# Reading a Minibinder Interface on a DUF192 Protein

## The target and its site

The target is a DUF192 domain-containing protein from Candidatus Woesearchaeota archaeon; the sequence used may be one domain of it. DUF stands for "domain of unknown function". All structures and binding outcomes below were computed, and none was measured.

Target sequence: MIFNKRTGKILSQKEKFCYGLFSQLKGLMFSKRKNLVFIFDRERNVSLHNWFVFFPIDVLFLDKEKRIIEIKIGLRPFEFYFAKKKAKYLVELGEQKSGLCQIGDILKW

The site mixes two kinds of surface. One is greasy and aromatic: Phe22, Leu21 and Leu25 on a helix, Phe80 and Phe82 on a strand, and Met29, Phe30, Trp51 and Phe52 in loops. The other is positively charged, with Lys16 and Lys26 near the exposed backbone of Gly20, Leu21 and Ser23.

The starting binder was a 67-residue minibinder.

Starting binder sequence: SPAATKYIRKILKHVKEVKPEVEEVLANGDFSDDEDDEDNEEILELFLEFLRFLIPVLEIALREAEQ

Predicted complex (target, then binder):
């Protein structure tokens, strides 16, 4: 369960954690709507694609304190996005509830 | 346009960085961090074919934009 520390609101009830190279490359390709949390081994500059993802997603970019530092709302199928800031965690919301948070909020799970 | 050229160049750089990662996973057969899909290898093989198609298309588009 992922929730916003400031508001107590729940962003995700069920999510999958992606720790390794394969799960991070696969992401949501050929899947139903669901939520993912990417756990990187270090802060990194992330480039995203939604190729073979057939629904729009919201993407939250988090620093090592799980603070939201960048948001992409409605990344569409076949769209690319190039993050401007380095992230330690990435939250992909196939269920698109990014309206429950804002830049600077800290997430917990 | 200069903006379109910059965007194409960014995509090409990203695709060229991702392709060897996909090749590495396929070569090692290491799907262990995602246990719930029997089609995992086929998914990555399709993605690799997509990347192999996309790179030359983007290279042509970039050359045309720079002329």
């Amino acid at each position: 369960m992922i929730f916003n520390k400031r508001t107590g609101k729940i962003l995700s009830q069920k999510e999958k954690f992606c720790y390794g190279l394969f799960s991070q490359l696969k992401g949501l390709m050929f899947s139903k709507r669901k939520n993912l949390v990417f756990i990187f081994d270090r802060e990194r500059n992330v480039s995203l694609h939604n190729w073979f993802v057939f629904f729009p997603i919201d993407v939250l970019f988090l620093d090592k304190e799980k603070r939201i530092i960048e948001i992409k709302i409605g990344l569409r199928p076949f769209e690319f996005y190039f993050a401007k800031k380095k992230a330690k965690y990435l939250v992909e919301l196939g269920e698109q509830k990014s309206g429950l948070c804002q830049i600077g909020d800290i997430l917990k799970w | 346009s200069p903006a379109a050229t910059k965007y194409i160049r960014k995509i090409l750089k990203h695709v060229k960085e991702v392709k060897p990662e996909v090749e590495e996973v396929l070569a090692n057969g290491d799907f262990s961090d995602d246990e719930d899909d029997e089609d995992n290898e086929e998914i990555l093989e399709l993605f690799l074919e997509f990347l192999r198609f996309l790179i030359p298309v983007l290279e042509i588009a970039l050359r045309e934009a720079e002329q």

Its helix 1 ran along Phe80, Phe82, Leu21 and Leu25. An acidic loop carried Asp33, Asp34 and Asp37 towards the lysines, and helix 2 covered Met29, Phe30, Trp51 and Phe52. At each step, one or more swaps were made on the template, the best design so far, and the template changed only when a variant was predicted to beat it.

## Helix 1, the loop and helix 2

The first step combined Tyr7Phe + Ile11Met + Asp33Ala. In the template, Tyr7 touched target Phe82, and Ile11 touched Phe80 and Phe82. The loop residue Asp33 used its side chain to hydrogen-bond to Ser23 and to the backbone of Gly20, Leu21 and Ser23. Introducing the three swaps was predicted to leave binding about intact, so the template stayed. Phe7 and Met11 both reached Phe80 and Phe82, while Ala33 had no steady contact and Asp34 lost its salt bridge with Lys26. The retained greasy contacts may have offset the lost polar ones, but a combined step cannot prove it.

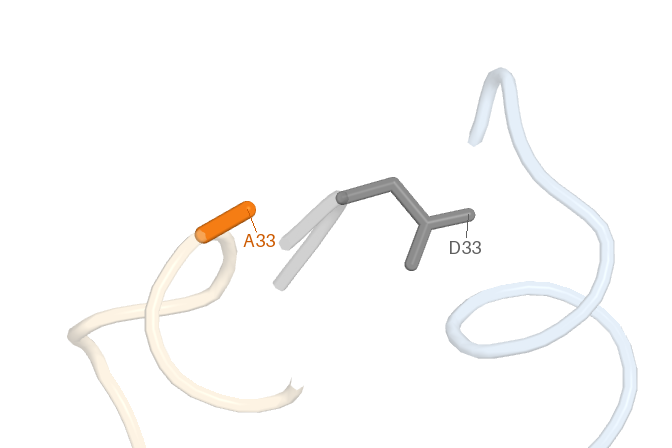
Close-up of Asp33Ala, with the old side chain gray and the new one orange; target residues would be blue, but none is close enough to be drawn. Dashes in these pictures mark polar contacts in a single prediction; the text follows the consensus of the predictions, so the two can differ.

The next step was Phe50Gly, near the end of helix 2, where Phe50 had lain against target Trp51 and Phe52. With this swap, predicted binding held about steady, and the template was kept. Gly50 only grazed Trp51, and neighbouring Phe47 lost its contact with Phe52. The contacts alone would have suggested a loss, so they do not explain this result.

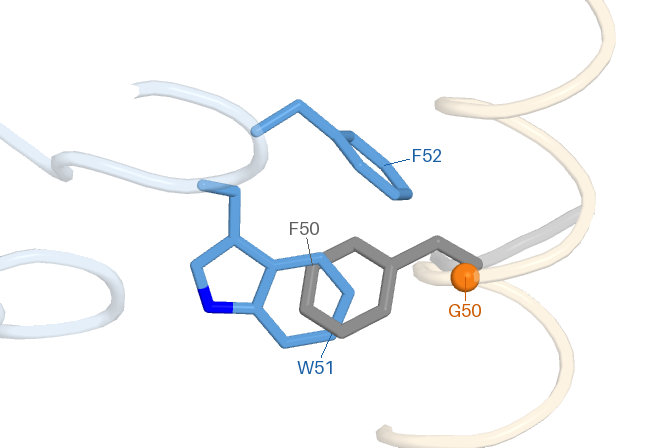
Close-up of Phe50Gly, with target residues Trp51 and Phe52.

## Helix 1 beside Phe80 and Phe82

Tyr7Leu returned to the start of helix 1, where Tyr7 rested on target Phe82. For the Tyr7Leu variant, the interface was predicted to bind no differently, and the template did not change. Leu7 made only marginal contact with Phe82. Further away, Asp37 gained contact with Lys26 while Ile43 lost Met29. Leucine is greasy but smaller than tyrosine, which probably accounts for the thinner contact.

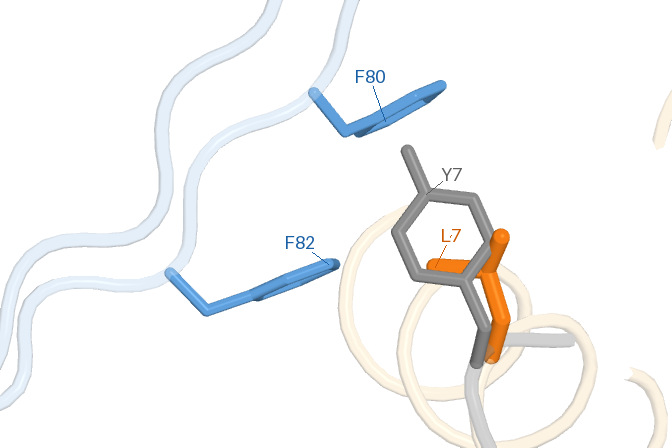
Close-up of Tyr7Leu, with target residues Phe80 and Phe82.

His14Leu came one step later. From the middle of helix 1, His14 touched target Ser47, Phe80 and Phe82. When tested in the model, the variant came out about level with the template, which was therefore retained. Leu14 kept Ser47 and Phe80 but not Phe82, and Ile11 lost Phe82 as well. Leucine's nonpolar surface may have made up for the lost contacts.

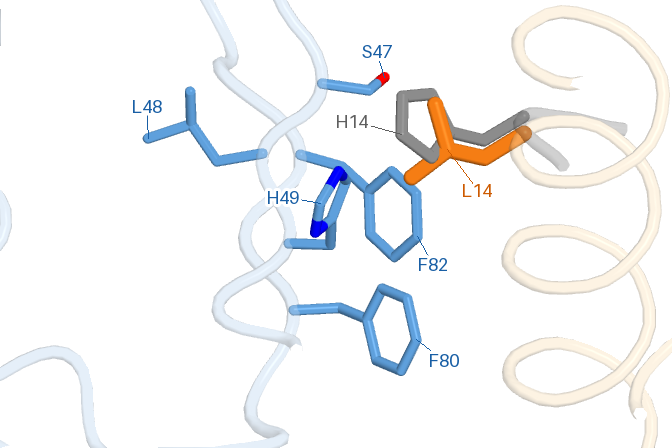
Close-up of His14Leu, with target residues Ser47, Leu48, His49, Phe80 and Phe82.

Tyr7Trp put a larger aromatic ring at position 7, in place of the tyrosine that touched Phe82. The variant's predicted affinity for the target was more or less maintained, and the template stood. Trp7 just brushed Phe80 and no longer reached Phe82, while Ile43 again lost Met29. Extra ring size evidently did not guarantee extra contact.

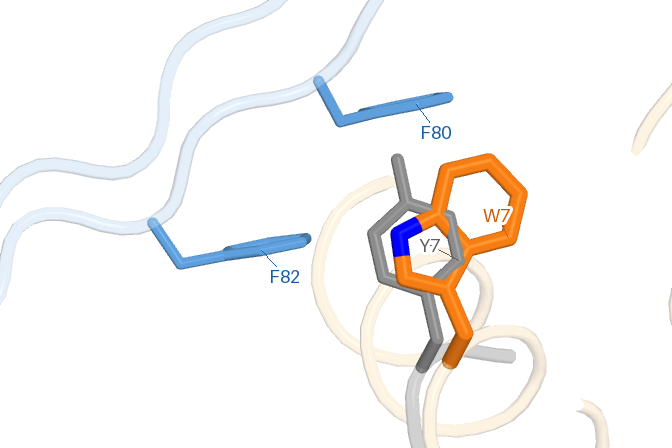
Close-up of Tyr7Trp, with target residues Phe80 and Phe82.

Ile11Gln replaced a greasy residue one helical turn further along, where Ile11 touched both Phe80 and Phe82. Introducing it was predicted to raise binding to the target, so Gln11 was carried forward. Gln11 still touched both phenylalanines, and Asp34 in the loop gained contact with Lys16. Glutamine's chain is long enough to lie against an aromatic ring while its end stays polar, which may suit this position, though the contacts explain the gain only weakly.

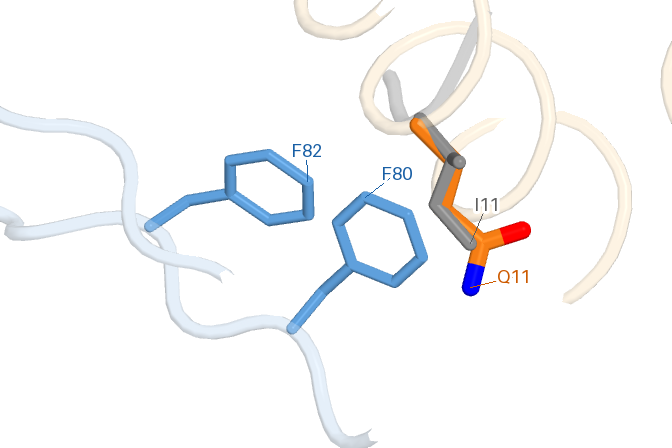
Close-up of Ile11Gln, with target residues Phe80 and Phe82.

The following step joined Tyr7Thr + Val15Trp + Leu46Met. In the new template, Tyr7 touched Phe82, Val15 touched Phe80, and Leu46 on helix 2 touched Phe30 and Phe52. With all three swaps, predicted binding held roughly steady, and the template was unchanged. Trp15 spread over His49, Trp51 and Phe80, but Thr7 had no steady contact and Met46 kept only Phe30. Gln11 and His14 also lost Phe82, and Leu54 lost Trp51. The broad contact of the new ring was probably cancelled by losses elsewhere.

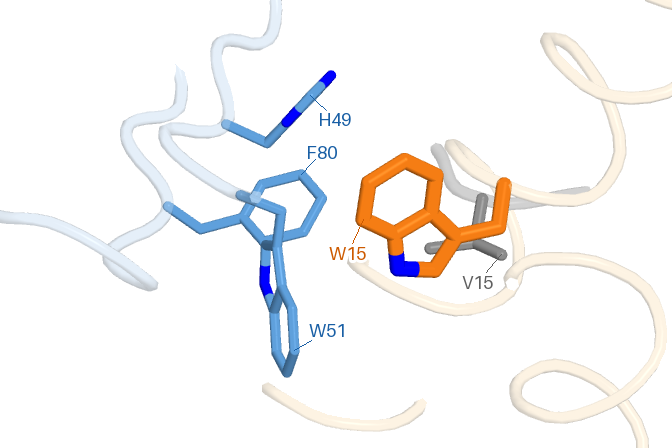
Close-up of Val15Trp, with target residues His49, Trp51 and Phe80.

Glu24Gln changed a helix 1 residue that only skimmed target Leu21. For this variant, the interface was predicted to bind about as well as before, and the template remained. Gln24 made the same slight contact. Removing a negative charge probably mattered little because the residue had no charged partner on the target.

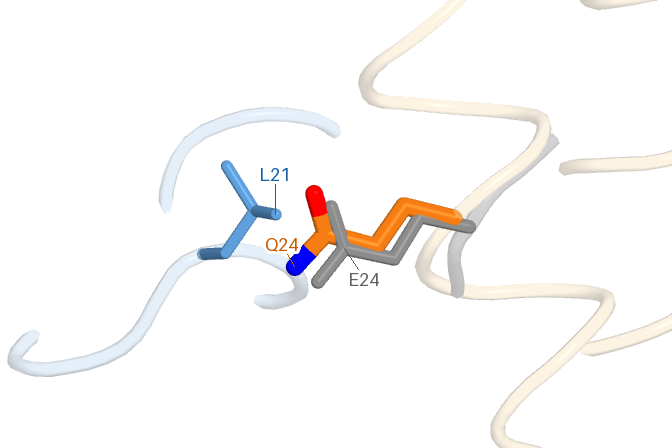
Close-up of Glu24Gln, with target residue Leu21.

## Helix 2 beside Trp51 and Phe52

Phe47Met lay in the middle of helix 2, where Phe47 touched target Met29, His49 and Phe52. When tested in the model, it came out ahead of the template, and Met47 was carried forward. Met47 touched Met29 and Trp51. On helix 1, His14 gained a hydrogen bond to His49, and both His14 and Val15 now reached Trp51. Methionine is flexible and slimmer than phenylalanine, so it may have let both helices share Trp51 more easily.

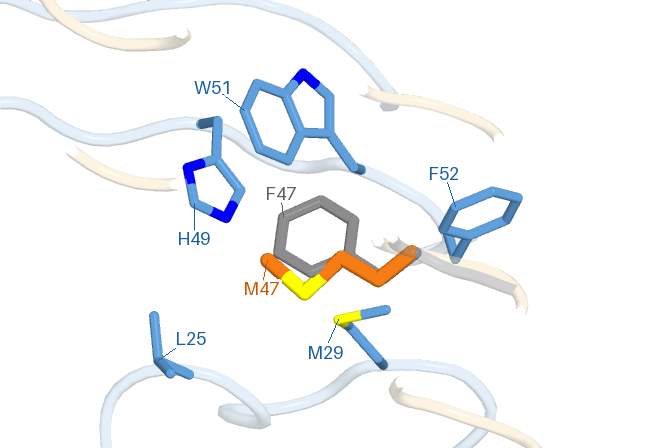
Close-up of Phe47Met, with target residues Leu25, Met29, His49, Trp51 and Phe52.

Asn40Tyr concerned the start of helix 2, where Asn40 touched Phe22 and hydrogen-bonded to Lys26. The variant's predicted affinity for the target decreased, and Asn40 was retained. Tyr40 still lay against Phe22 but no longer bonded to Lys26. Tyrosine is much bulkier than asparagine, and that bulk may have fitted poorly here.

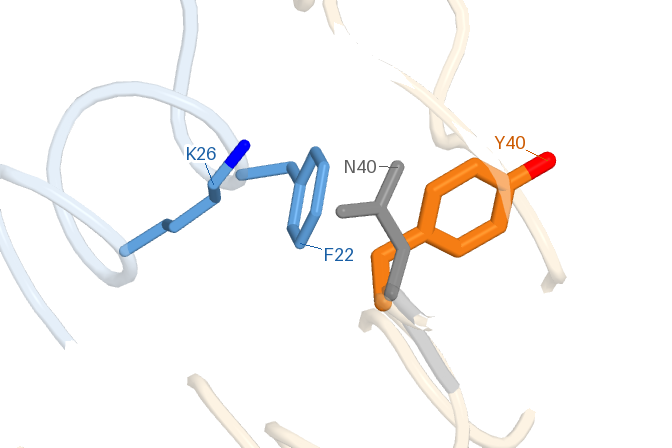
Close-up of Asn40Tyr, with target residues Phe22 and Lys26.

Leu51Gln altered a helix 2 residue that touched target Trp51. Introducing it was predicted to leave binding largely intact, so the template kept Leu51. Gln51 still touched Trp51, and Ile43 gained Lys26, but His14 and Val18 on helix 1 lost Trp51. Glutamine is similar in size to leucine, which may be why the direct contact survived.

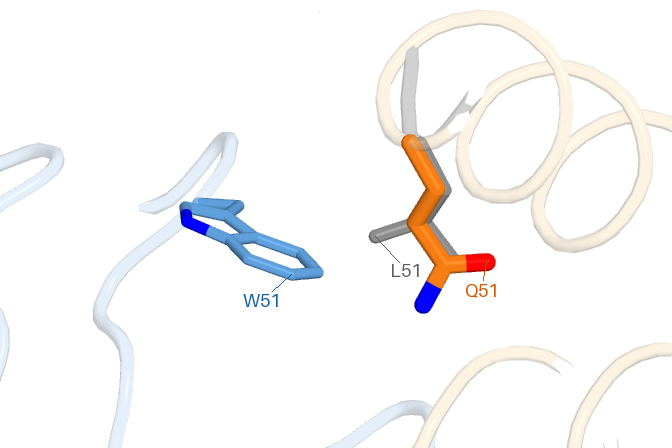
Close-up of Leu51Gln, with target residue Trp51.

Phe50Pro revisited position 50, where the template's Phe50 now touched Trp51, Phe52 and Phe78. With this swap, predicted binding weakened greatly, and Phe50 stayed. Pro50 kept only Phe52. His14 lost its hydrogen bond to His49 and its contact with Trp51, though it touched Leu48 and His49 instead; Val18 lost Trp51 too. Proline tends to disrupt helices, so the damage probably went beyond one lost ring.

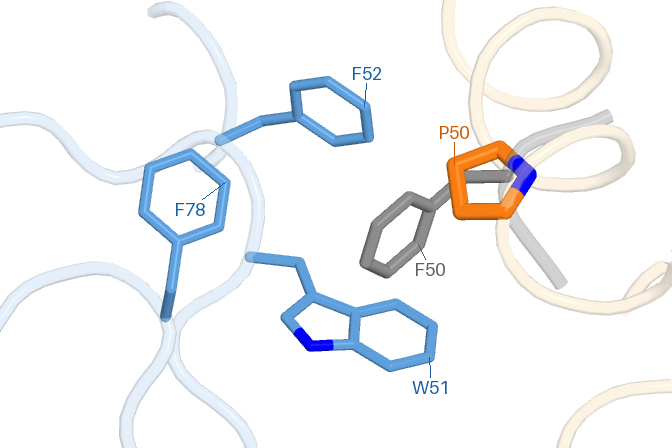
Close-up of Phe50Pro, with target residues Trp51, Phe52 and Phe78.

## Helix 1 revisited

Tyr7Phe, now tested alone, removed only the hydroxyl from a residue that touched Phe82. For this variant, the interface was predicted to bind about equally well, and the template kept Tyr7. Phe7 still touched Phe82, and His14 gained contact with His49. The ring probably supplied most of what Tyr7 offered in this template.

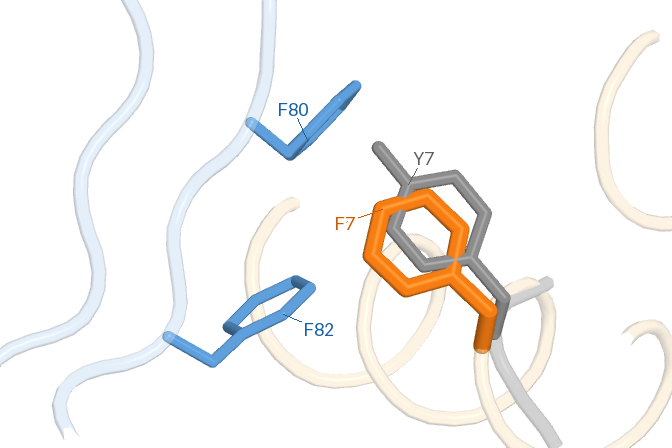
Close-up of Tyr7Phe, with target residues Phe80 and Phe82.

Val15Thr changed a helix 1 residue that touched target Trp51 and Phe80. When tested in the model, it came out ahead of the template, and Thr15 was carried forward. Thr15 kept Trp51 but lost Phe80, so the contacts do not explain the gain. Threonine is close to valine in size but more polar, which may suit this position better.

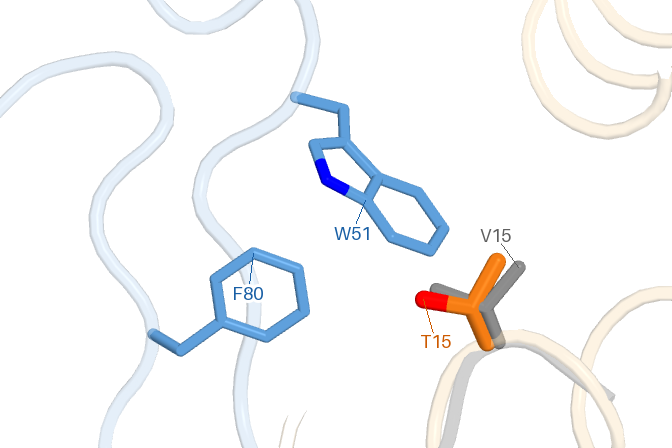
Close-up of Val15Thr, with target residues Trp51 and Phe80.

The next step combined Tyr7Phe + Gln11Trp + Val25Met. In this template, Tyr7 touched Phe82 and its side chain hydrogen-bonded to the backbone of Phe80. Gln11 touched Phe80 and Phe82, and Val25 touched Leu21 and Phe22. The variant's predicted affinity decreased sharply, and all three swaps were dropped. Phe7 gained contact with Phe80 but lost the hydrogen bond, Trp11 kept only Phe80, and Met25 added Leu25. His14 lost its hydrogen bond to His49, and Thr15 lost Trp51. Tyr7Phe alone had been about neutral in an earlier template, so the bulkier Trp11 or Met25 may be to blame, but nothing here separates them.

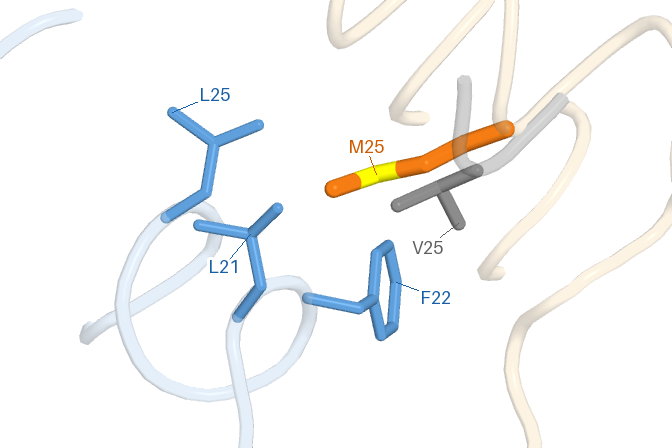
Close-up of Val25Met, with target residues Leu21, Phe22 and Leu25.

## The loop and helix 2 together

Phe31Tyr + Asn40Gly + Phe50Tyr were tested as a set. Phe31, in the loop, touched Phe22; Asn40 touched Phe22 and hydrogen-bonded to Lys26; Phe50 touched Trp51, Phe52 and Phe78. Introducing all three was predicted to raise binding to the target, and they were carried forward together. Tyr31 and Tyr50 kept every contact of the phenylalanines they replaced, while Gly40 only grazed Phe22. Asp33 gained a hydrogen bond to the backbone of Phe22, and His14 gained contact with His49. Tyrosine keeps the aromatic ring and adds a polar group, which may have helped, but the credit cannot be divided among the three.

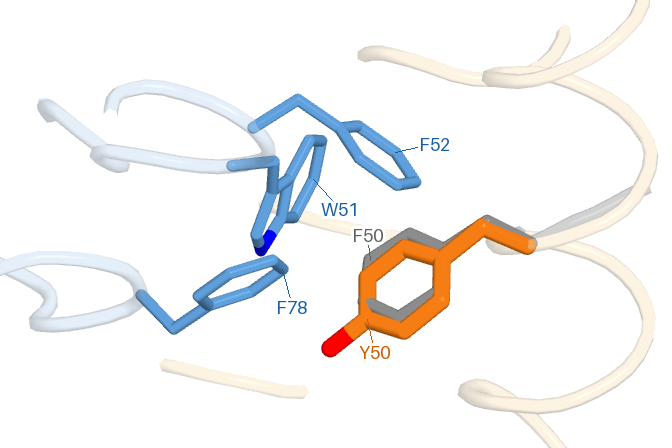
Close-up of Phe50Tyr, with target residues Trp51, Phe52 and Phe78.

This last variant was the best design overall, predicted to bind far better than the start. It carried Ile11Gln, Val15Thr, Phe31Tyr, Asn40Gly, Phe47Met and Phe50Tyr.

Final binder sequence: SPAATKYIRKQLKHTKEVKPEVEEVLANGDYSDDEDDEDGEEILELMLEYLRFLIPVLEIALREAEQ

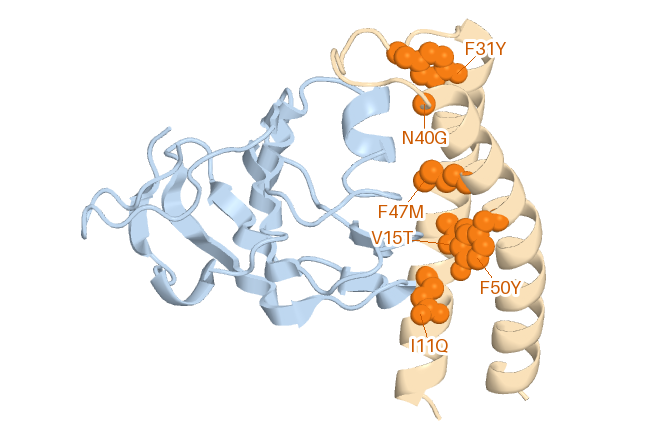
The whole final complex, with the target pale blue, the binder pale orange, and the side chains that differ from the start shown as orange spheres.

## What this target wants from a binder

The predictions favor a helix 1 that meets the Phe80 and Phe82 strand without being greasy throughout. Gln11 and Thr15 each did better than the nonpolar residue they replaced. Position 7 was forgiving: phenylalanine, leucine and tryptophan alone were all about neutral, as was threonine in company.

On helix 2, they favor a flexible, greasy methionine at position 47 and an aromatic ring at position 50, reaching Trp51, Phe52 and Phe78. The case for the ring is not clean, since glycine was about neutral in the starting design and tyrosine won only as part of a set. Proline at 50 is the clearest thing to avoid. At position 40, tyrosine is best avoided, while glycine was acceptable alongside two other swaps.

In the loop, an aromatic residue at 31 suits Phe22. Asp34 and Asp37 complement the charge of Lys16 and Lys26, though neither was ever swapped. Asp33 makes many hydrogen bonds, yet its loss was tolerated in a combined step, so its worth remains open. Tryptophan at 11 and methionine at 25 deserve caution until each is tested alone.